# Designing a minibinder against a histidine phosphatase family protein

A phenylalanine on a helix marks this site on the target, a histidine phosphatase family protein. Around it lie leucines, acidic residues and arginines.

Target sequence: MSVVQGHPKFDPNRLKQGGYVLYFRHGSAEVGKDIKDNSKEHWWQSTDPSLTRQLDDKGTRQALSIGSAMREEHIPVDEVLCSEFRRTEDTAFLMGLGRPQRSSDLTPLAYDDSTLPERIEKHLNHEPAPGNNTILVAHGHVTELFGELDEGDAAVFDPGAGKSEFVGFIDYEDWNLQ

Starting 73-residue minibinder: MSRELYAVEQDDGTILARYYVDDVAYDLVLIPIGDGMYEIVNDDPDVEISEEVLEEIVEVLRSRGFNVDGVLR

In silico complex, binder last:
Amino acid sequence: MSVVQGHPKFDPNRLKQGGYVLYFRHGSAEVGKDIKDNSKEHWWQSTDPSLTRQLDDKGTRQALSIGSAMREEHIPVDEVLCSEFRRTEDTAFLMGLGRPQRSSDLTPLAYDDSTLPERIEKHLNHEPAPGNNTILVAHGHVTELFGELDEGDAAVFDPGAGKSEFVGFIDYEDWNLQ
Amino acid sequence: MSRELYAVEQDDGTILARYYVDDVAYDLVLIPIGDGMYEIVNDDPDVEISEEVLEEIVEVLRSRGFNVDGVLR
Repeated sequence: MSVVQGHPKFDPNRLKQGGYVLYFRHGSAEVGKDIKDNSKEHWWQSTDPSLTRQLDDKGTRQALSIGSAMREEHIPVDEVLCSEFRRTEDTAFLMGLGRPQRSSDLTPLAYDDSTLPERIEKHLNHEPAPGNNTILVAHGHVTELFGELDEGDAAVFDPGAGKSEFVGFIDYEDWNLQ
Repeated sequence: MSRELYAVEQDDGTILARYYVDDVAYDLVLIPIGDGMYEIVNDDPDVEISEEVLEEIVEVLRSRGFNVDGVLR
């Protein structure tokens, strides 16, 4: 178990060698509101802002800027996963690091949330392809894994020896963004 | 009824695109074929793209400056 004290920073240049799993919270999503009513079939997957929050203009710019910075710095990425919420899929798509694959393991609210940390940990523990990093784009509902995570920020994990270790944050402002 | 096109260029020069019609996503890859032209490939074989939707996609892509031949591969 990791206890997060303070807000330790991870140097993005270390990503150039690969071997890390980056857990992003989706970009800013202030359009609409989550109804959180599972009697509405698949409400979490909708593009309708009356059913679930959608990425806003700031969130769009965040995703584009993060992806551009990672490509400009030649950070290797093999796999991109997202939750089943449109705001996470849109964030992941707009990063432009490969077409994201949806995973219910990353989805809060729609399933049993008591299993969410364990479902996420399976992906945090999975070693990336050699020389590459893995991108997960999801939510801030699992503070026991890394503490508070703001929209557009990432918690970085090292899955070495089959059990992932939290190794620091990359805040949105930490990328070499213009 | 909402329409949204996302398009991002990959390092190999291909364009990943997604066209939303309400909750339906149409996943596309634009593959450069020379002379500034792209061919459109359906990147999700489980989702059929009707002729009507393809016409919309072609129009939107052209409005965004992509030179496409209007044929789905």

All structures and binding effects described here are computed, not measured. Each candidate is made from the best design so far and compared with it.

## S2N + Y6L

What happens when binder loop residue Ser2 becomes asparagine and Tyr6, on the first strand, becomes leucine?

Result: Predicted affinity rises sharply, and both mutations are kept. Leu6 gives up tyrosine's hydrogen bond to target Asp90 but still rests against Asp90, Phe93 and Leu94, while binder Val8 gains contact with target Leu64. Position 2 only grazes target Thr47, before and after. A better fit for the smaller leucine is plausible, though neither mutation is tested alone.

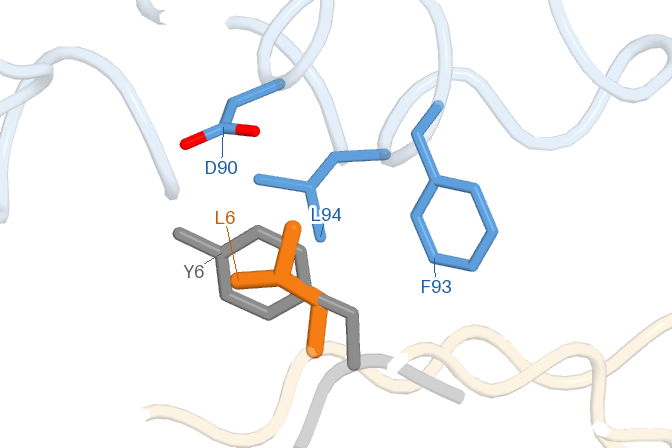
Y6L, with the old side chain gray, the new one orange, and target Asp90, Phe93 and Leu94 blue. These views use one predicted model apiece and draw its polar contacts as dashes; the discussion ignores those that don't recur across predictions.

## D11N

How does the binder respond when loop residue Asp11 becomes neutral asparagine?

Result: D11N is predicted to stabilize the complex and carries forward. A salt bridge with target Arg71 gives way to a hydrogen bond to its backbone, and packing against it persists. The amide may suit this spot better than a charge, even though some binder contacts with target Arg99 disappear.

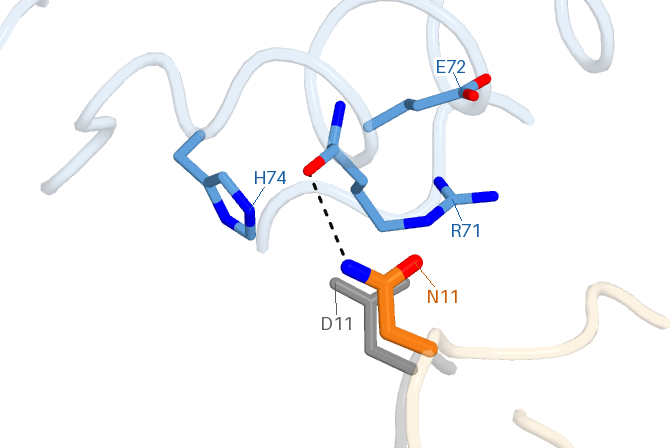
D11N beside target Arg71, Glu72 and His74.

## Y20D

What follows from replacing Tyr20, on the binder's second strand, with aspartate?

Result: Predicted affinity falls, so Tyr20 stays. Tyrosine lies against target Thr47 and Arg86 and hydrogen-bonds to Asp90. Aspartate trades these contacts for a salt bridge with Arg86, apparently too little compensation for the ring and its hydroxyl.

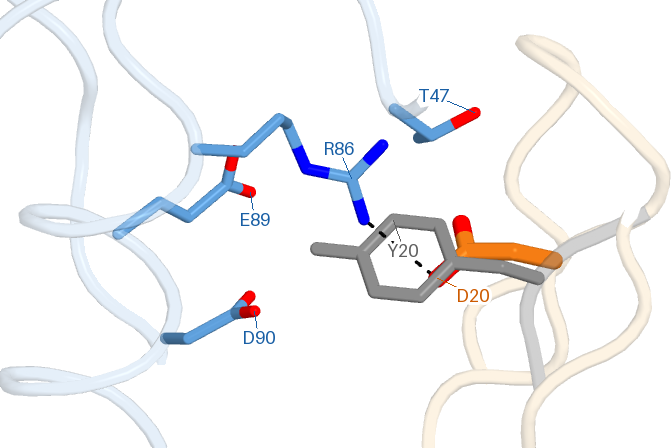
Y20D with target Thr47, Arg86, Glu89 and Asp90.

## V8R + Q10L

What if the binder's first strand takes arginine for Val8 and leucine for Gln10?

Result: The calculation strongly disfavors the pair, which is dropped. Val8 had nestled against target Leu64, Leu94 and Gly96, with binder Gln10 hydrogen-bonding to the Gly96 backbone. The binder now sits differently: its Arg8 reaches target Thr47, Gln54 and Asp90, near the like charge of Arg86, and its Leu10 meets target Leu94. Valine's nonpolar patch probably accommodates a charge poorly.

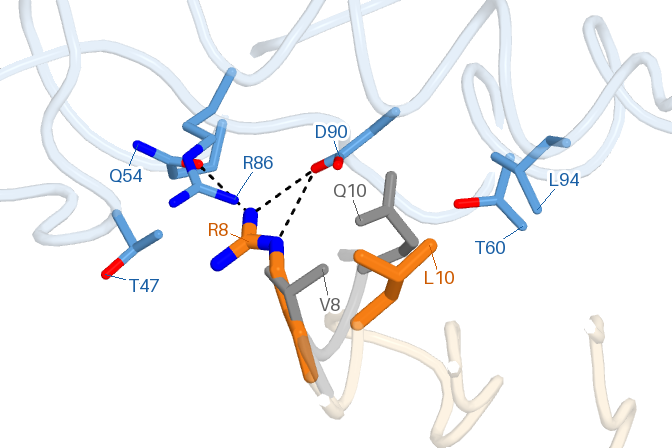
V8R + Q10L, with the old binder overlaid on the new pose, near target Thr47, Gln54, Arg86, Asp90 and Leu94.

## A7M + Y20R

How does the binder fare with methionine for first-strand Ala7 and arginine for Tyr20?

Result: This candidate is predicted to destabilize the complex and is set aside. Either residue at position 7 merely brushes target Leu64 and Leu94. Arg20 lies against the similarly charged target Arg86 and lacks tyrosine's bond to Asp90, while binder Asp22 and Asp23 lose hydrogen bonds to target Thr47. Repulsion and lost bonds may both contribute.

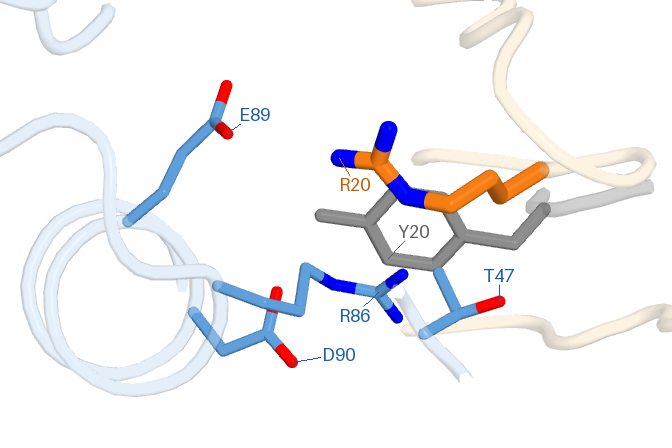
Y20R among target Thr47, Arg86, Glu89 and Asp90.

## R18E + D43P

What comes of changing the binder's second-strand Arg18 to glutamate and loop Asp43 to proline?

Result: Predicted affinity falls steeply, and neither mutation is kept. No reliable bound arrangement emerges. Arg18 had contacted target Phe93 and formed a salt bridge with Glu89, which glutamate might repel. Asp43 had hardly reached target Arg99, but proline could distort the binder's loop.

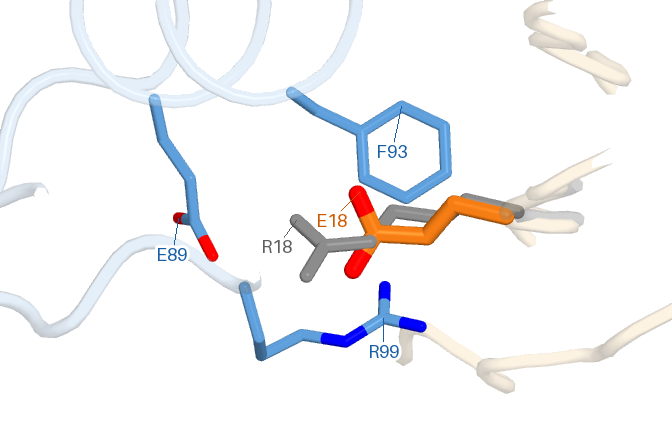
R18E overlaid on the earlier design's pose, with target Glu89, Phe93 and Arg99.

## N2L + V8D

What is the effect of leucine in place of binder Asn2 and aspartate in place of Val8?

Result: The pair is heavily disfavored by the calculation and discarded. The binder cannot be placed with confidence. Asn2 had only skimmed target Thr47 and Asp48, so the likelier cause is a carboxylate facing nonpolar target Leu64 and Leu94.

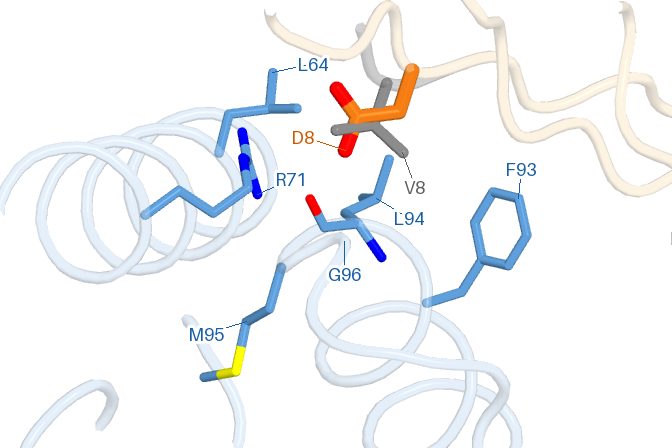
V8D with target Leu64, Phe93, Leu94 and Gly96.

## N2D + Q10H

How do aspartate at binder position 2 and histidine at position 10 compare with Asn2 and Gln10?

Result: They are predicted to destabilize the complex greatly and are not adopted. His10 keeps the backbone hydrogen bond with target Gly96 and adds contact with Arg71, while Asp2 stays peripheral. Target Thr47, however, loses packing from binder Tyr20 and a hydrogen bond from binder Asp23. These shifts do not clearly explain so large an effect.

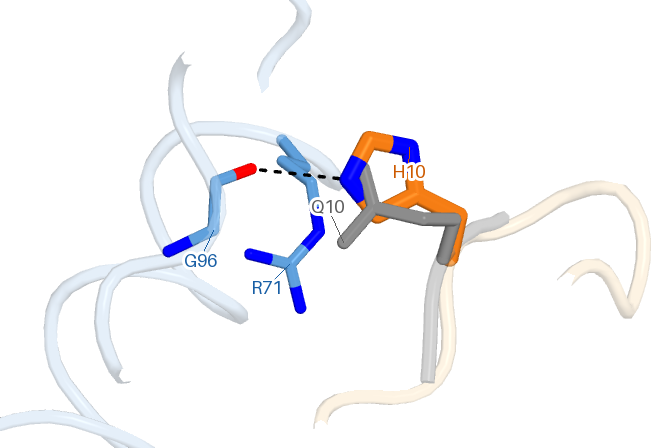
Q10H next to target Arg71 and Gly96.

## L6H

What does histidine do in place of binder Leu6?

Result: Predicted affinity falls, and leucine remains. Leu6 touches target Asp90 and Phe93 in the best design so far, whereas His6 touches Phe93 and Leu94. Despite gains elsewhere, binder Val8 loses target Leu64, and binder Tyr20 loses its bond to target Asp90. A polar ring may disturb the neighboring fit.

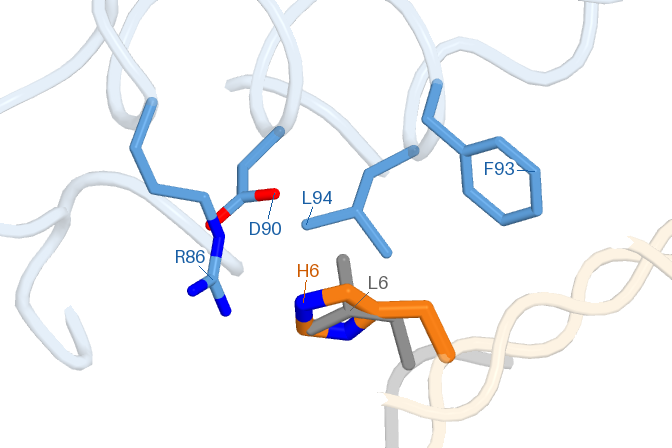
L6H with target Arg86, Asp90, Phe93 and Leu94.

## V8K + R18Y

What if binder Val8 becomes lysine while Arg18 becomes tyrosine?

Result: A large fall in predicted affinity rules this candidate out. Its position on the target is uncertain. Lysine would bring charge to the target's leucine patch, and tyrosine cannot form Arg18's salt bridge with target Glu89, so either could be responsible.

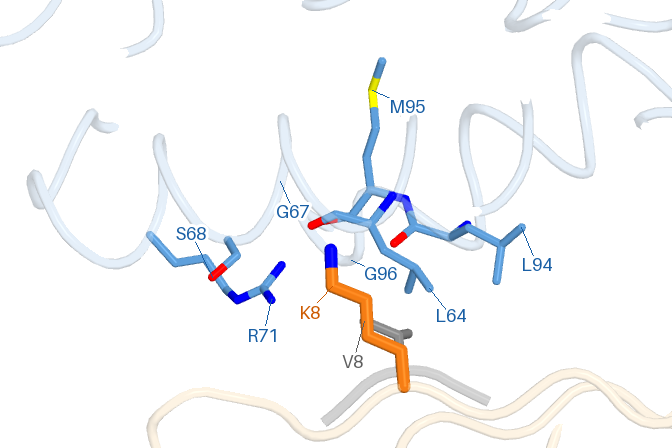
V8K overlaid on the earlier design's pose, near target Leu64, Arg71, Leu94 and Gly96.

## A7M + Y20K

How does methionine at binder position 7 combine with lysine for Tyr20?

Result: The calculation disfavors the combination, and it is dropped. Met7 again makes little contact. Lys20 forms a salt bridge with target Asp90 but lacks tyrosine's packing against Thr47 and Arg86, suggesting that a charge pair cannot replace the ring.

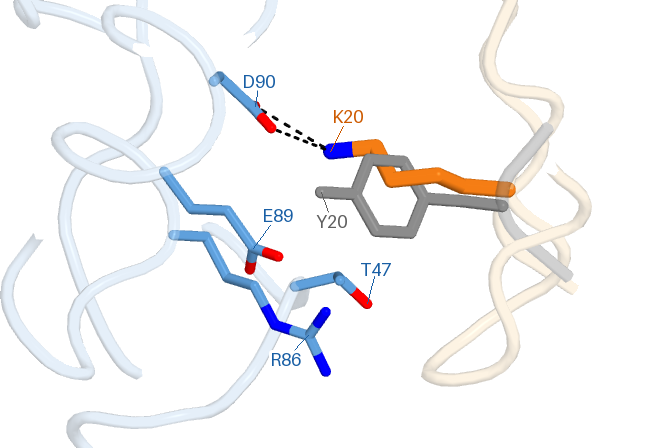
Y20K beside target Thr47, Arg86, Glu89 and Asp90.

## Y20R + D43N

What happens with arginine for binder Tyr20 and asparagine for Asp43?

Result: The complex is predicted to be greatly destabilized, so both original residues stay. No dependable binding geometry is found. Losing tyrosine's contacts probably hurts, and removing a negative charge near target Arg99 may add to the cost, although Asp43's contact is faint here.

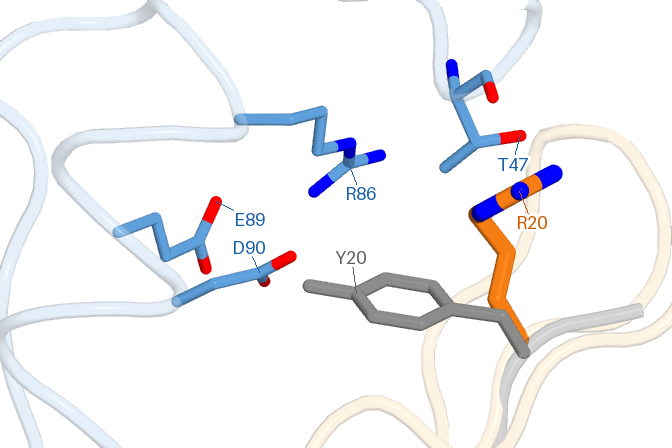
Y20R overlaid on the earlier design's pose, with target Thr47, Arg86, Glu89 and Asp90.

## R18L + D23H

What follows when binder Arg18 becomes leucine and loop residue Asp23 becomes histidine?

Result: Predicted affinity drops sharply, and the pair is left behind. With no trustworthy model of this complex, only the old contacts offer clues. Leucine cannot pair with target Glu89, and histidine may disrupt Asp23's hydrogen bonds to target Thr47 and Arg86.

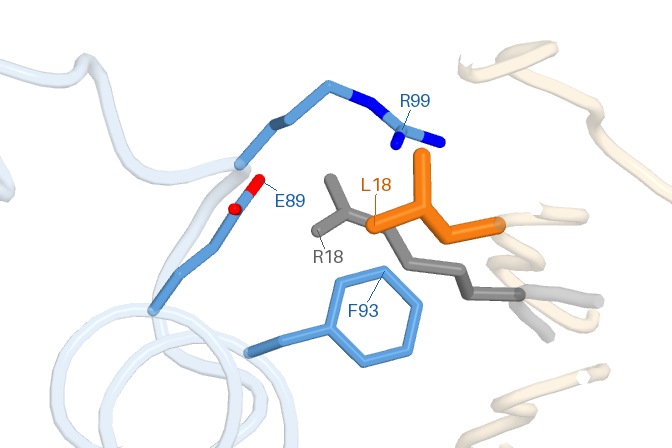
R18L with target Glu89, Phe93 and Arg99.

## E4I + D35E

How does the binder fare with isoleucine for first-strand Glu4 and glutamate for loop Asp35?

Result: The calculation favors this candidate, which becomes the best design so far. Glu4 had sat near the like charge of target Asp90, whereas Ile4 just grazes target Thr47. Position 35 makes no lasting contact either way. Relief of repulsion is a plausible reason, though not isolated, and the gain comes despite lost hydrogen bonds from binder Asn11 and Asp23 to target Arg71 and Arg86, respectively.

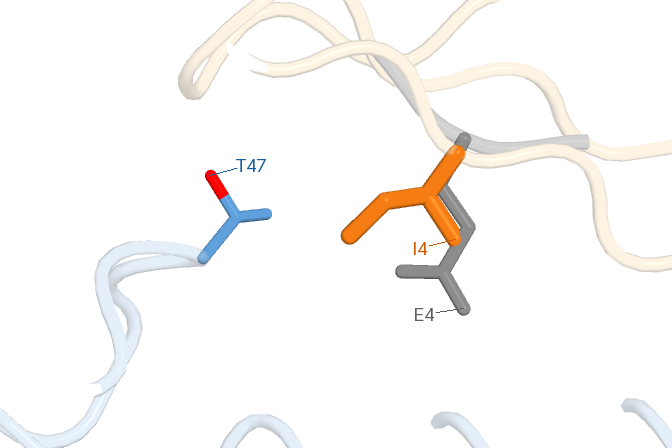
E4I near target Thr47.

## L6F

What does phenylalanine do in place of binder Leu6?

Result: L6F is predicted to destabilize the complex, so leucine is retained. Both side chains meet target Asp90, Phe93 and Leu94. Binder Arg18 gains packing against target Glu89, but binder Val8 loses target Gly96, hinting that the bulkier ring shifts the strand.

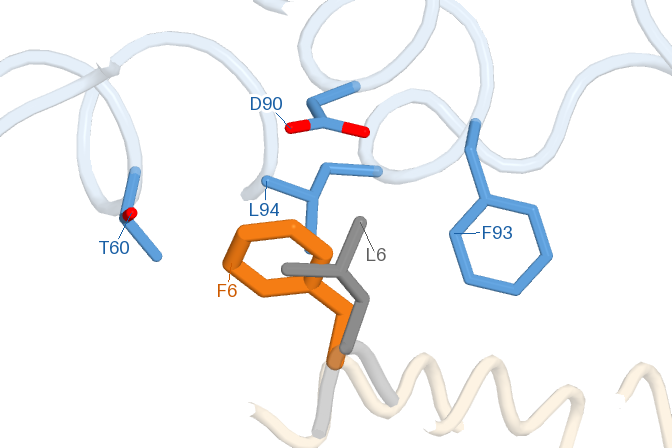
L6F among target Thr60, Asp90, Phe93 and Leu94.

## D44W

What is the effect of tryptophan for Asp44 in a binder loop?

Result: Predicted affinity falls, and Asp44 stays. Tryptophan lies against target Arg99, which aspartate scarcely reached. The added contact does not explain the decline, though a negative charge may be more useful near this arginine.

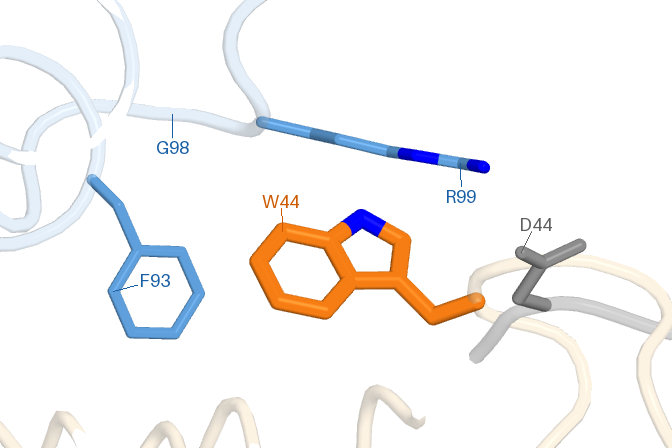
D44W beside target Phe93, Gly98 and Arg99.

## The final design

The best design overall carries S2N + E4I + Y6L + D11N + D35E. Its predicted affinity is far above that of the start, and its interface is modelled with confidence.

Final sequence: MNRILLAVEQNDGTILARYYVDDVAYDLVLIPIGEGMYEIVNDDPDVEISEEVLEEIVEVLRSRGFNVDGVLR

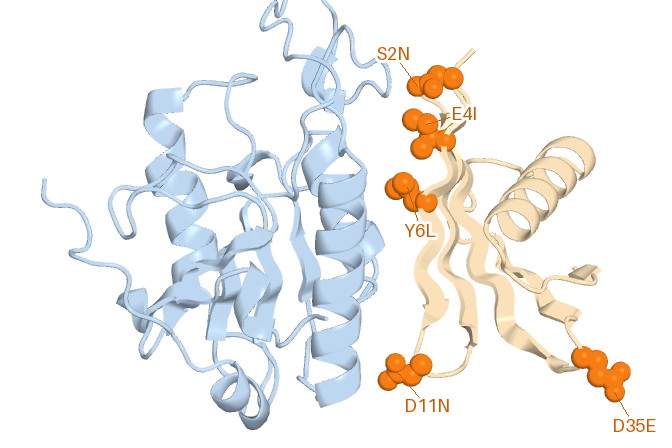
The final complex, with the target pale blue, the binder pale orange and side chains that differ from the start as orange spheres.

## What this target wants from a binder

The predictions favor compact, nonpolar side chains on the binder's first strand: Leu6 against target Phe93 and Leu94, and Val8 against target Leu64, Leu94 and Gly96. On the second strand they favor Tyr20, whose ring and hydroxyl together engage target Thr47, Arg86 and Asp90, and Arg18, which lies against target Phe93 and pairs with Glu89.

Polar binder residues complete the modelled interface. Asn2, Asp22 and Asp23 hydrogen-bond to target Thr47, Gln10 bonds to the backbone of target Gly96, and Asp27 and Asp43 form salt bridges with target Arg99. The calculation also prefers asparagine to aspartate at binder position 11.

The predictions argue against rings at binder position 6, charged replacements for Tyr20 and tryptophan at 44. On the less direct evidence of paired mutations, they also discourage a charge at position 8, the loss of Arg18, and an acidic residue at position 4 near target Asp90.